The target was the Imm5 domain-containing immunity protein from Actinomycetes.

Target sequence: MDNKNATADAIKIGRIEVASDARGILTLKRRTQIWETMLNSWGRSKFYYQLMYLQINSVHHVHTIWDRTFPEDPGVLKMLELAQLVMEEKVDSEWAINSAFKFTQKLDTTIPQNMTYSPALFVADAAAGTVVLAAHRDMTDIVTDPIDDDDELAPEGFYPSYQCASAAAGGMNWMPVDQVNVEARRAFWMWYLDEAIPASLRN

Starting nanobody, numbered sequentially along the chain: QVQLVESGGGLVQPRGSLRLSCAASGFTFNIFKVSWYRQAPGKEREMVSTISIISGNTNYSDSVKGRFTISRDNAKNTVYLHMNSLKPEDTAVYYCNAQTLRSNPWGQGTQVTVSS

Here is the predicted structure of the unmutated complex.
Amino acid sequence: MDNKNATADAIKIGRIEVASDARGILTLKRRTQIWETMLNSWGRSKFYYQLMYLQINSVHHVHTIWDRTFPEDPGVLKMLELAQLVMEEKVDSEWAINSAFKFTQKLDTTIPQNMTYSPALFVADAAAGTVVLAAHRDMTDIVTDPIDDDDELAPEGFYPSYQCASAAAGGMNWMPVDQVNVEARRAFWMWYLDEAIPASLRN
Amino acid sequence: QVQLVESGGGLVQPRGSLRLSCAASGFTFNIFKVSWYRQAPGKEREMVSTISIISGNTNYSDSVKGRFTISRDNAKNTVYLHMNSLKPEDTAVYYCNAQTLRSNPWGQGTQVTVSS
Repeated sequence: MDNKNATADAIKIGRIEVASDARGILTLKRRTQIWETMLNSWGRSKFYYQLMYLQINSVHHVHTIWDRTFPEDPGVLKMLELAQLVMEEKVDSEWAINSAFKFTQKLDTTIPQNMTYSPALFVADAAAGTVVLAAHRDMTDIVTDPIDDDDELAPEGFYPSYQCASAAAGGMNWMPVDQVNVEARRAFWMWYLDEAIPASLRN
Repeated sequence: QVQLVESGGGLVQPRGSLRLSCAASGFTFNIFKVSWYRQAPGKEREMVSTISIISGNTNYSDSVKGRFTISRDNAKNTVYLHMNSLKPEDTAVYYCNAQTLRSNPWGQGTQVTVSS
């Protein structure tokens, strides 16, 4: 009872911060604190599925950004399906990771260099990242060794949800506010707090 | 940025043993494979051994099979190369390499010298 209230309270704090932040950011520090309450309230096994569902649903929420750019390529949705099969232990994790690797290598060789920070590429990277994350079945490192700021992560360490928020905004957190859609970023994080996290708690 | 730091190299007698460590620091949850490579003077860098961080599956070059063992300690973000029955031809700089979806970072290397 009180443990489940801790997650609701952490979500409320996150909403206040996102609403007032000039850049529309939900910080990694705040997301990690929410995740810590989920781990503490539901345990390691449940937390794995909650976190994975949260990341996969973040990509689902923005997949149309990819679809508009590449309407004939189901690659993003296929990566999300693959991540779910890894979670359900219905496919070999090594095979799945290799498939995600091949998908990202294809992007590097077929997408023009000037699209490196394209919103569609952020969505594709997020989708491939869910496959690798699903294969890492012990998620405790995420909350026991926290990083406060998404900008401190190397690109290969970005969480899928951050990449999705950046896709919605048209740019990463370090971009000036007049070069990104701040309100789209804010709306993504409000959806994350109001809908995605509560849904992940139901399994 | 992911950083890899090798350690455990040194001078050892033939038929001796060493354990190399490759410690990953920074944001390591996207690493899914780690490999050891080596480069002897005047030679090209060659693969020695690889391990999946996810499954623990291992692979070895023919020159080290039966003598070297690669292992992992995911709690410490560290991969080990236990080298037994060392020969002068094992003398090289040993490098670790990590595989992520977008990059292949390398460590700076550690020297192993097997005296003749």

The structures and binding outcomes here were all predicted, with no affinity measurements behind them.

The first mutant combined I54->W in CDR2 with S103->N in CDR3, and its predicted affinity fell sharply relative to the starting sequence. The binder's I54 had rested against target I97, A135 and H136, while its S103 only grazed target E156. Tryptophan may have been too bulky, but the mutant could not be placed reliably on the target, and neither mutation was tested alone.

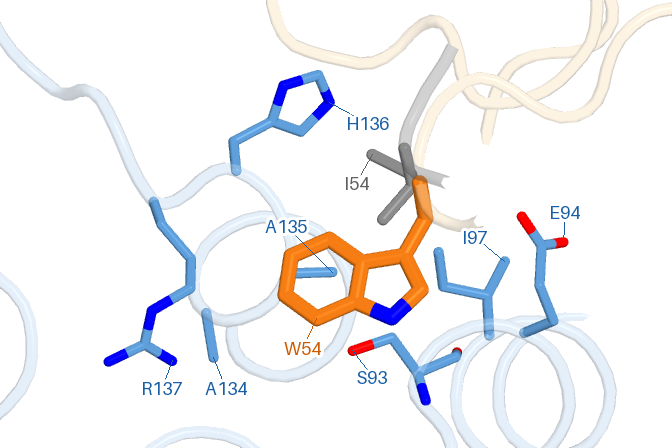
I54->W overlaid on the parent's pose near target I97, A135 and H136, with the old side chain gray, the new one orange and target residues blue. Each close-up shows one of several predicted models, with close polar atoms joined by dashes; the discussion ignores those that don't recur across predictions.

Carrying N30->I in CDR1 and N57->Y in CDR2, the binder formed a weaker predicted interaction than the parent sequence. Its N30 had lain against target E156 and hydrogen-bonded to that residue's backbone, whereas its N57 had no lasting contact. An isoleucine side chain cannot make that bond, but without a dependable model the cause stayed open.

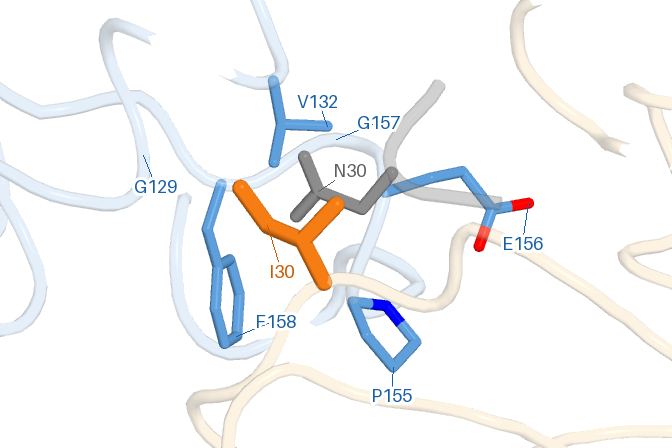
N30->I beside target V132, E156 and G157.

For F32->V in CDR1 with I53->R in CDR2, the predicted outcome was a large loss of affinity. The binder's F32 had covered the hydrophobic target residues I97 and F101, and its I53 just brushed target H136. No clear binding mode emerged. Valine may have left the patch uncovered, although the new positive charge could also have contributed.

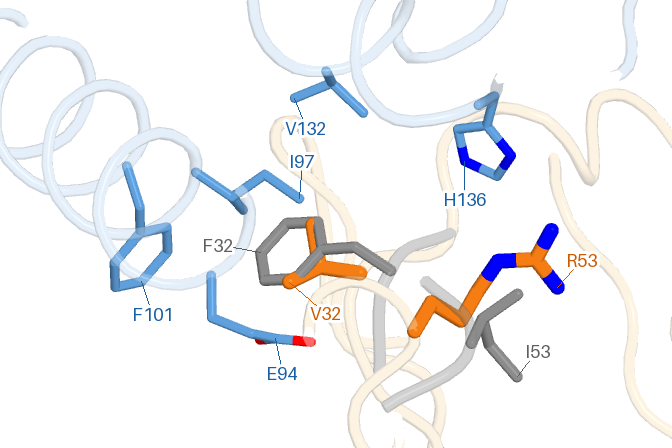
F32->V and I53->R overlaid on the parent's pose near target I97, F101 and H136.

Following T100->I and L101->E in CDR3, predicted affinity decreased. The binder's T100 had leaned on target E156. Its L101 had nestled among target A100, F101, A128 and V132, with its backbone hydrogen-bonded to target T104. Burying a carboxylate in such nonpolar surroundings is costly, a plausible explanation, though the pose was uncertain and both positions had changed.

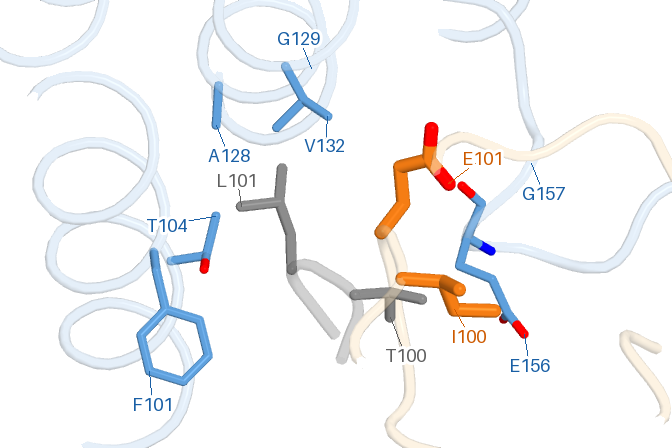
L101->E and T100->I overlaid on the parent's pose near target F101, A128, V132 and E156.

With N30->F and I54->S, the binder was predicted to hold the target far more weakly than the parent sequence did. Phenylalanine removed the amide that had bonded to the backbone of target E156, and serine offered little surface to target I97, A135 and H136. Either could have mattered, and no trustworthy complex was obtained.

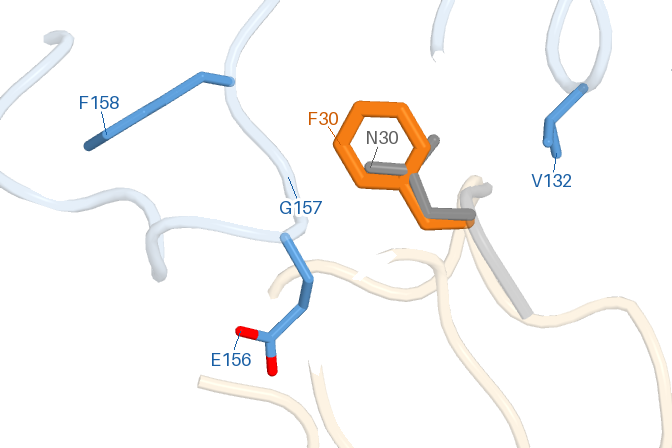
N30->F overlaid on the parent's pose near target V132, E156 and G157.

The prediction for F29->W in CDR1 with I54->L was a loss of affinity. The binder's F29 had sat against target L133 and Y159, with a backbone hydrogen bond to target H136. Both mutations preserved hydrophobic character while altering shape, so a poorer fit was possible, but the mutant's placement was too uncertain to show it.

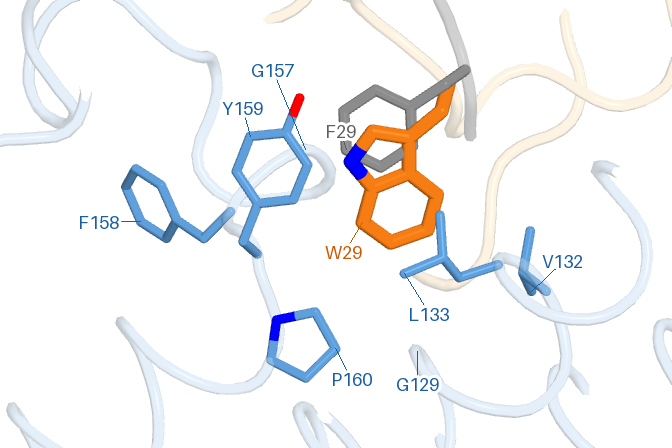
F29->W among target V132, L133 and Y159.

Predicted affinity increased after I54->Y alone. Tyrosine kept isoleucine's contacts with target A135 and H136 and added a hydrogen bond to H136, although it did not engage target I97 in this model. Elsewhere, binder N57 gained a hydrogen bond to target E94, binder V2 reached target A154, binder F27 shifted from target I147 to I142, and binder F29 lost its backbone bond to target H136. A ring with a polar tip seemed to suit this partly polar site, and the mutant became the parent sequence.

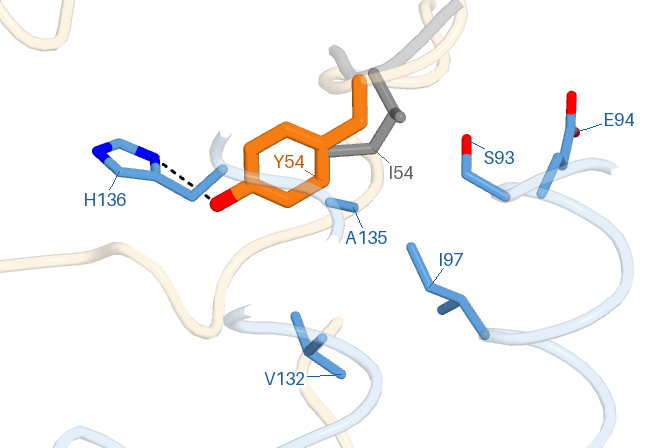
I54->Y near target I97, A135 and H136.

Bearing N57->K and L101->V, the binder formed a much weaker modelled interaction than its new parent. Lysine replaced the asparagine bonded to target E94, and the shorter valine may not have filled the hollow between target F101, A128 and V132. Lysine could in principle pair with a glutamate, but no reliable pose was found to support that.

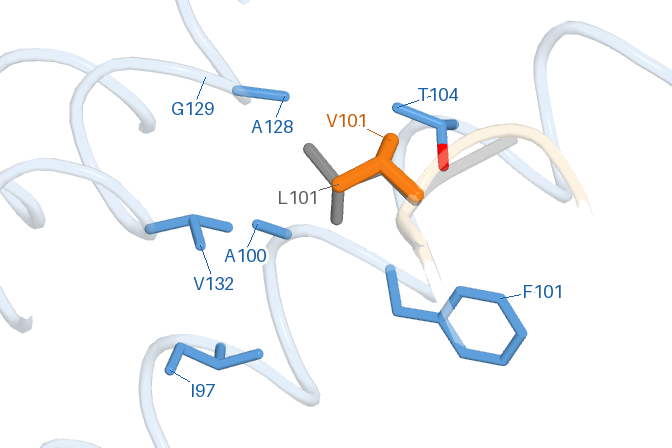
L101->V overlaid on the parent's pose among target A100, F101, A128 and V132.

For N30->M with R102->K in CDR3, the predicted result was a gain of affinity. Methionine gave up asparagine's contacts with target E156 and settled against the nonpolar target V132. Lysine retained arginine's salt bridges to target D108 and D125 but lost its contacts with target T104. Binder F29 also came against target H136, while binder V2 left target A154. A flexible hydrophobic chain alongside a preserved positive charge may have helped, though their contributions could not be separated. Both mutations were carried forward.

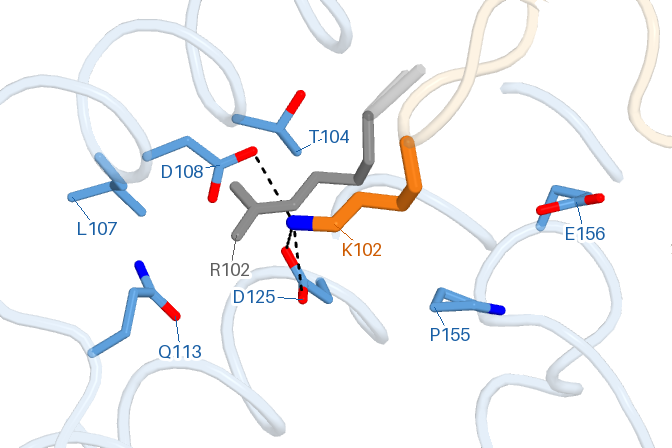
R102->K near target T104, D108 and D125.

Following Y54->L and L101->I, predicted affinity dropped steeply. The parent's Y54 had by now engaged target I97 as well as A135 and H136, and leucine could not reproduce its hydrogen bond to H136. Isoleucine at binder position 101 branches nearer the backbone than leucine and may have fitted poorly between target F101 and V132. No dependable structure was available to test either idea.

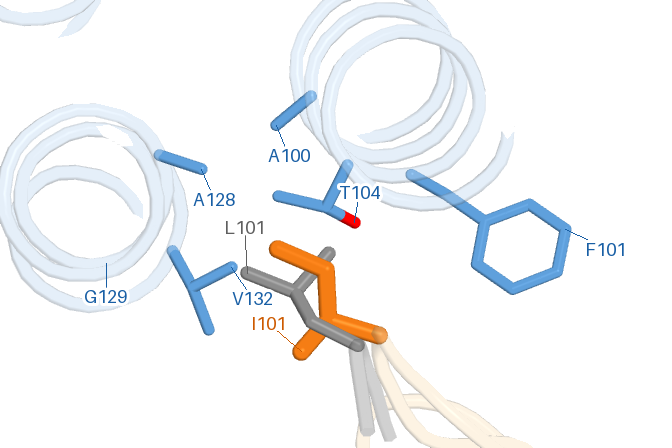
L101->I among target F101, A128 and V132.

Carrying L101->S and S103->R, the binder was expected to interact far more weakly than the parent sequence. The mutations put a small polar group into leucine's hydrophobic hollow and replaced a serine that now hydrogen-bonded to target E156. The pose was unresolved, but any attraction between arginine and that glutamate apparently did not rescue the pair.

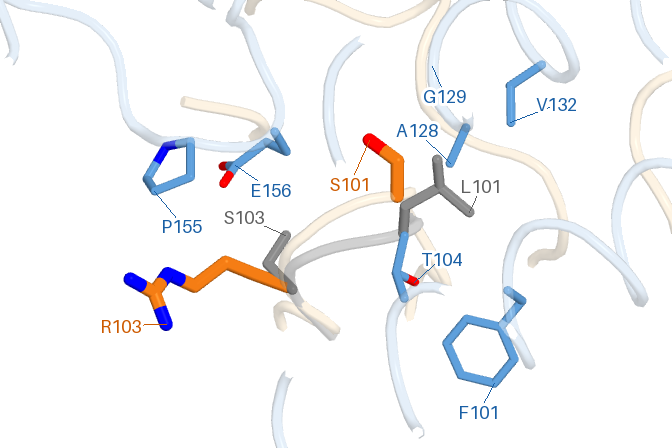
L101->S and S103->R overlaid on the parent's pose near target F101, V132 and E156.

For Y54->E alone, the prediction was a loss of affinity. Glutamate still touched target A135 and hydrogen-bonded to target H136, but it lost tyrosine's packing against H136 and I97, and binder S55 no longer leaned on target E94. This suggested that the hydrogen bond was insufficient without the ring's broad surface.

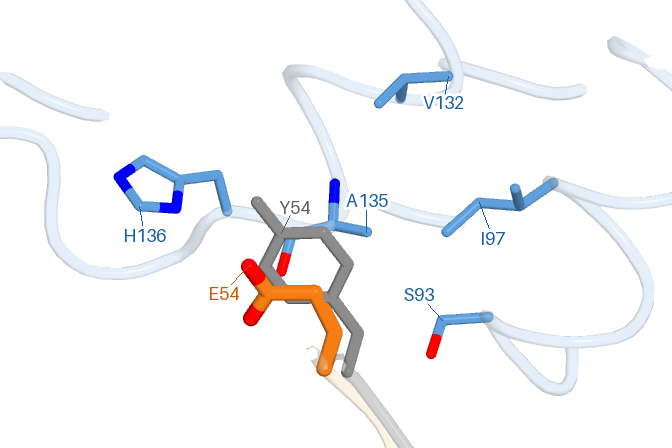
Y54->E near target I97, A135 and H136.

Predicted affinity decreased greatly after K102->Y alone. The binder's lysine had formed salt bridges with target D108 and D125, which a neutral tyrosine cannot do. No convincing complex was modelled, and the likeliest reason was that this acidic patch needed a positive partner.

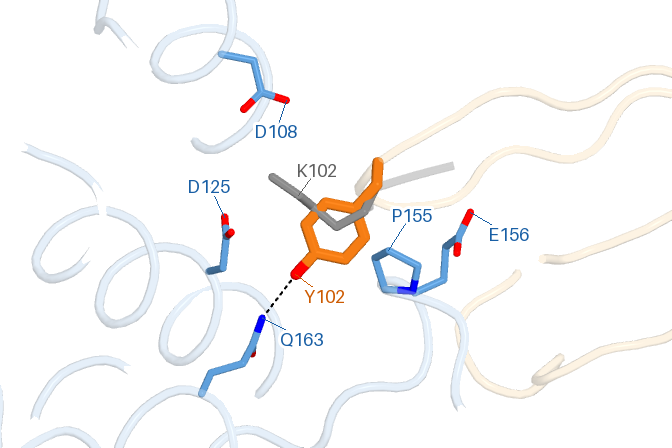
K102->Y near target D108 and D125.

With F29->Y and S103->H, the binder formed a stronger predicted interaction than the parent sequence. Tyrosine kept phenylalanine's contact with target L133, exchanged target H136 and Y159 for G129, V132 and G157, and hydrogen-bonded to the backbone of target F158. Histidine preserved serine's hydrogen bond to target E156 and also lay against target P155. The backbones of binder M30 and target E156 became hydrogen-bonded too. Together the mutations seemed to secure this target loop, and both entered the parent sequence.

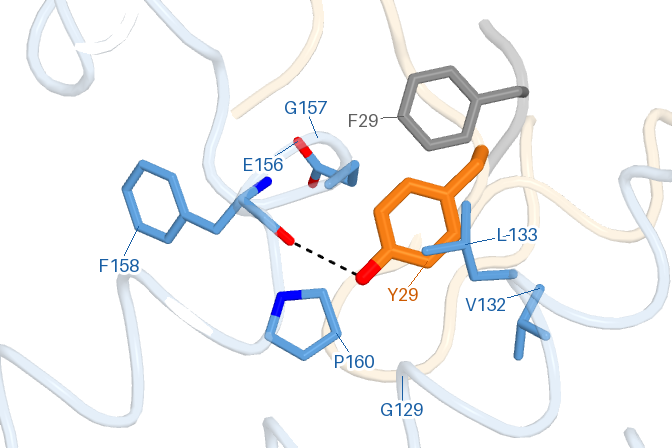
F29->Y near target G129, V132, L133 and F158.

The predicted outcome for F27->V with K33->M, both in CDR1, was a large loss of affinity. The binder's F27 had spanned target H136, I142 and Y159, whereas valine met target L153 and G157 instead. Binder Y29 moved from target G129 toward H136 and Y159, and binder M30 lost its backbone bond to target E156. Losing the ring probably unsettled CDR1. Binder position 33 had no persistent target contact before or after, but an indirect effect remained possible.

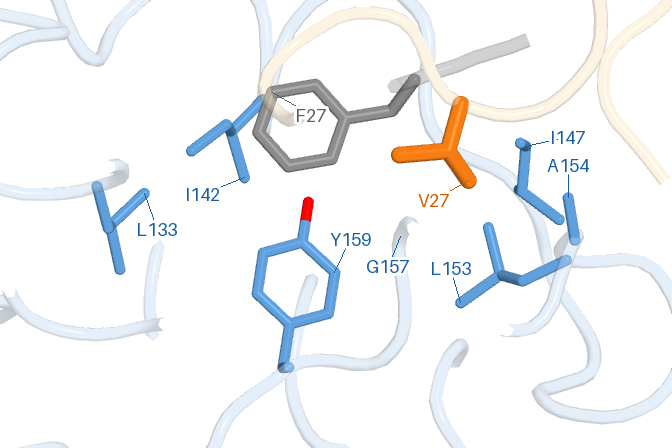
F27->V near target I142, L153, G157 and Y159.

The best design overall carried F29->Y, N30->M, I54->Y, R102->K and S103->H. It was predicted to bind far better than the starting nanobody, with a confidently modelled interface.

Final sequence: QVQLVESGGGLVQPRGSLRLSCAASGFTYMIFKVSWYRQAPGKEREMVSTISIYSGNTNYSDSVKGRFTISRDNAKNTVYLHMNSLKPEDTAVYYCNAQTLKHNPWGQGTQVTVSS

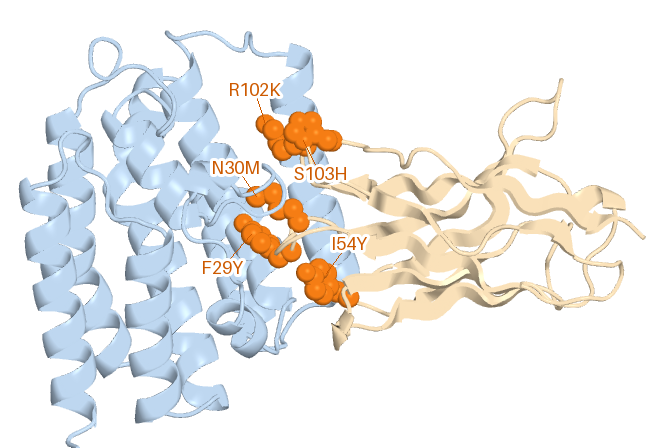
The final complex, with the target pale blue, the binder pale orange and side chains that differ from the start as orange spheres.

The predictions favored hydrophobic cover for the target's helices, with binder F32 over target I97 and F101, and binder L101 among target A100, F101, A128 and V132. Every replacement of that leucine fared worse, although each came with another mutation. At binder position 54 they favored tyrosine, which combined packing with a hydrogen bond to target H136. The target's acidic residues called for a positive side chain at binder position 102, facing D108 and D125, and hydrogen-bonding partners for E94, supplied by binder S52, S55 and N57.

Along the target loop from P155 to Y159, the models favored aromatic residues at binder positions 27 and 29, with tyrosine at 29 bonding to the target backbone. Binder M30 and H103 both met target E156, though each was supported only as part of a pair. The clearest things to avoid were an acid in place of binder Y54 and a neutral ring in place of binder K102. More tentatively, the predictions also argued against shrinking binder F27 or F32 and against reshaping L101.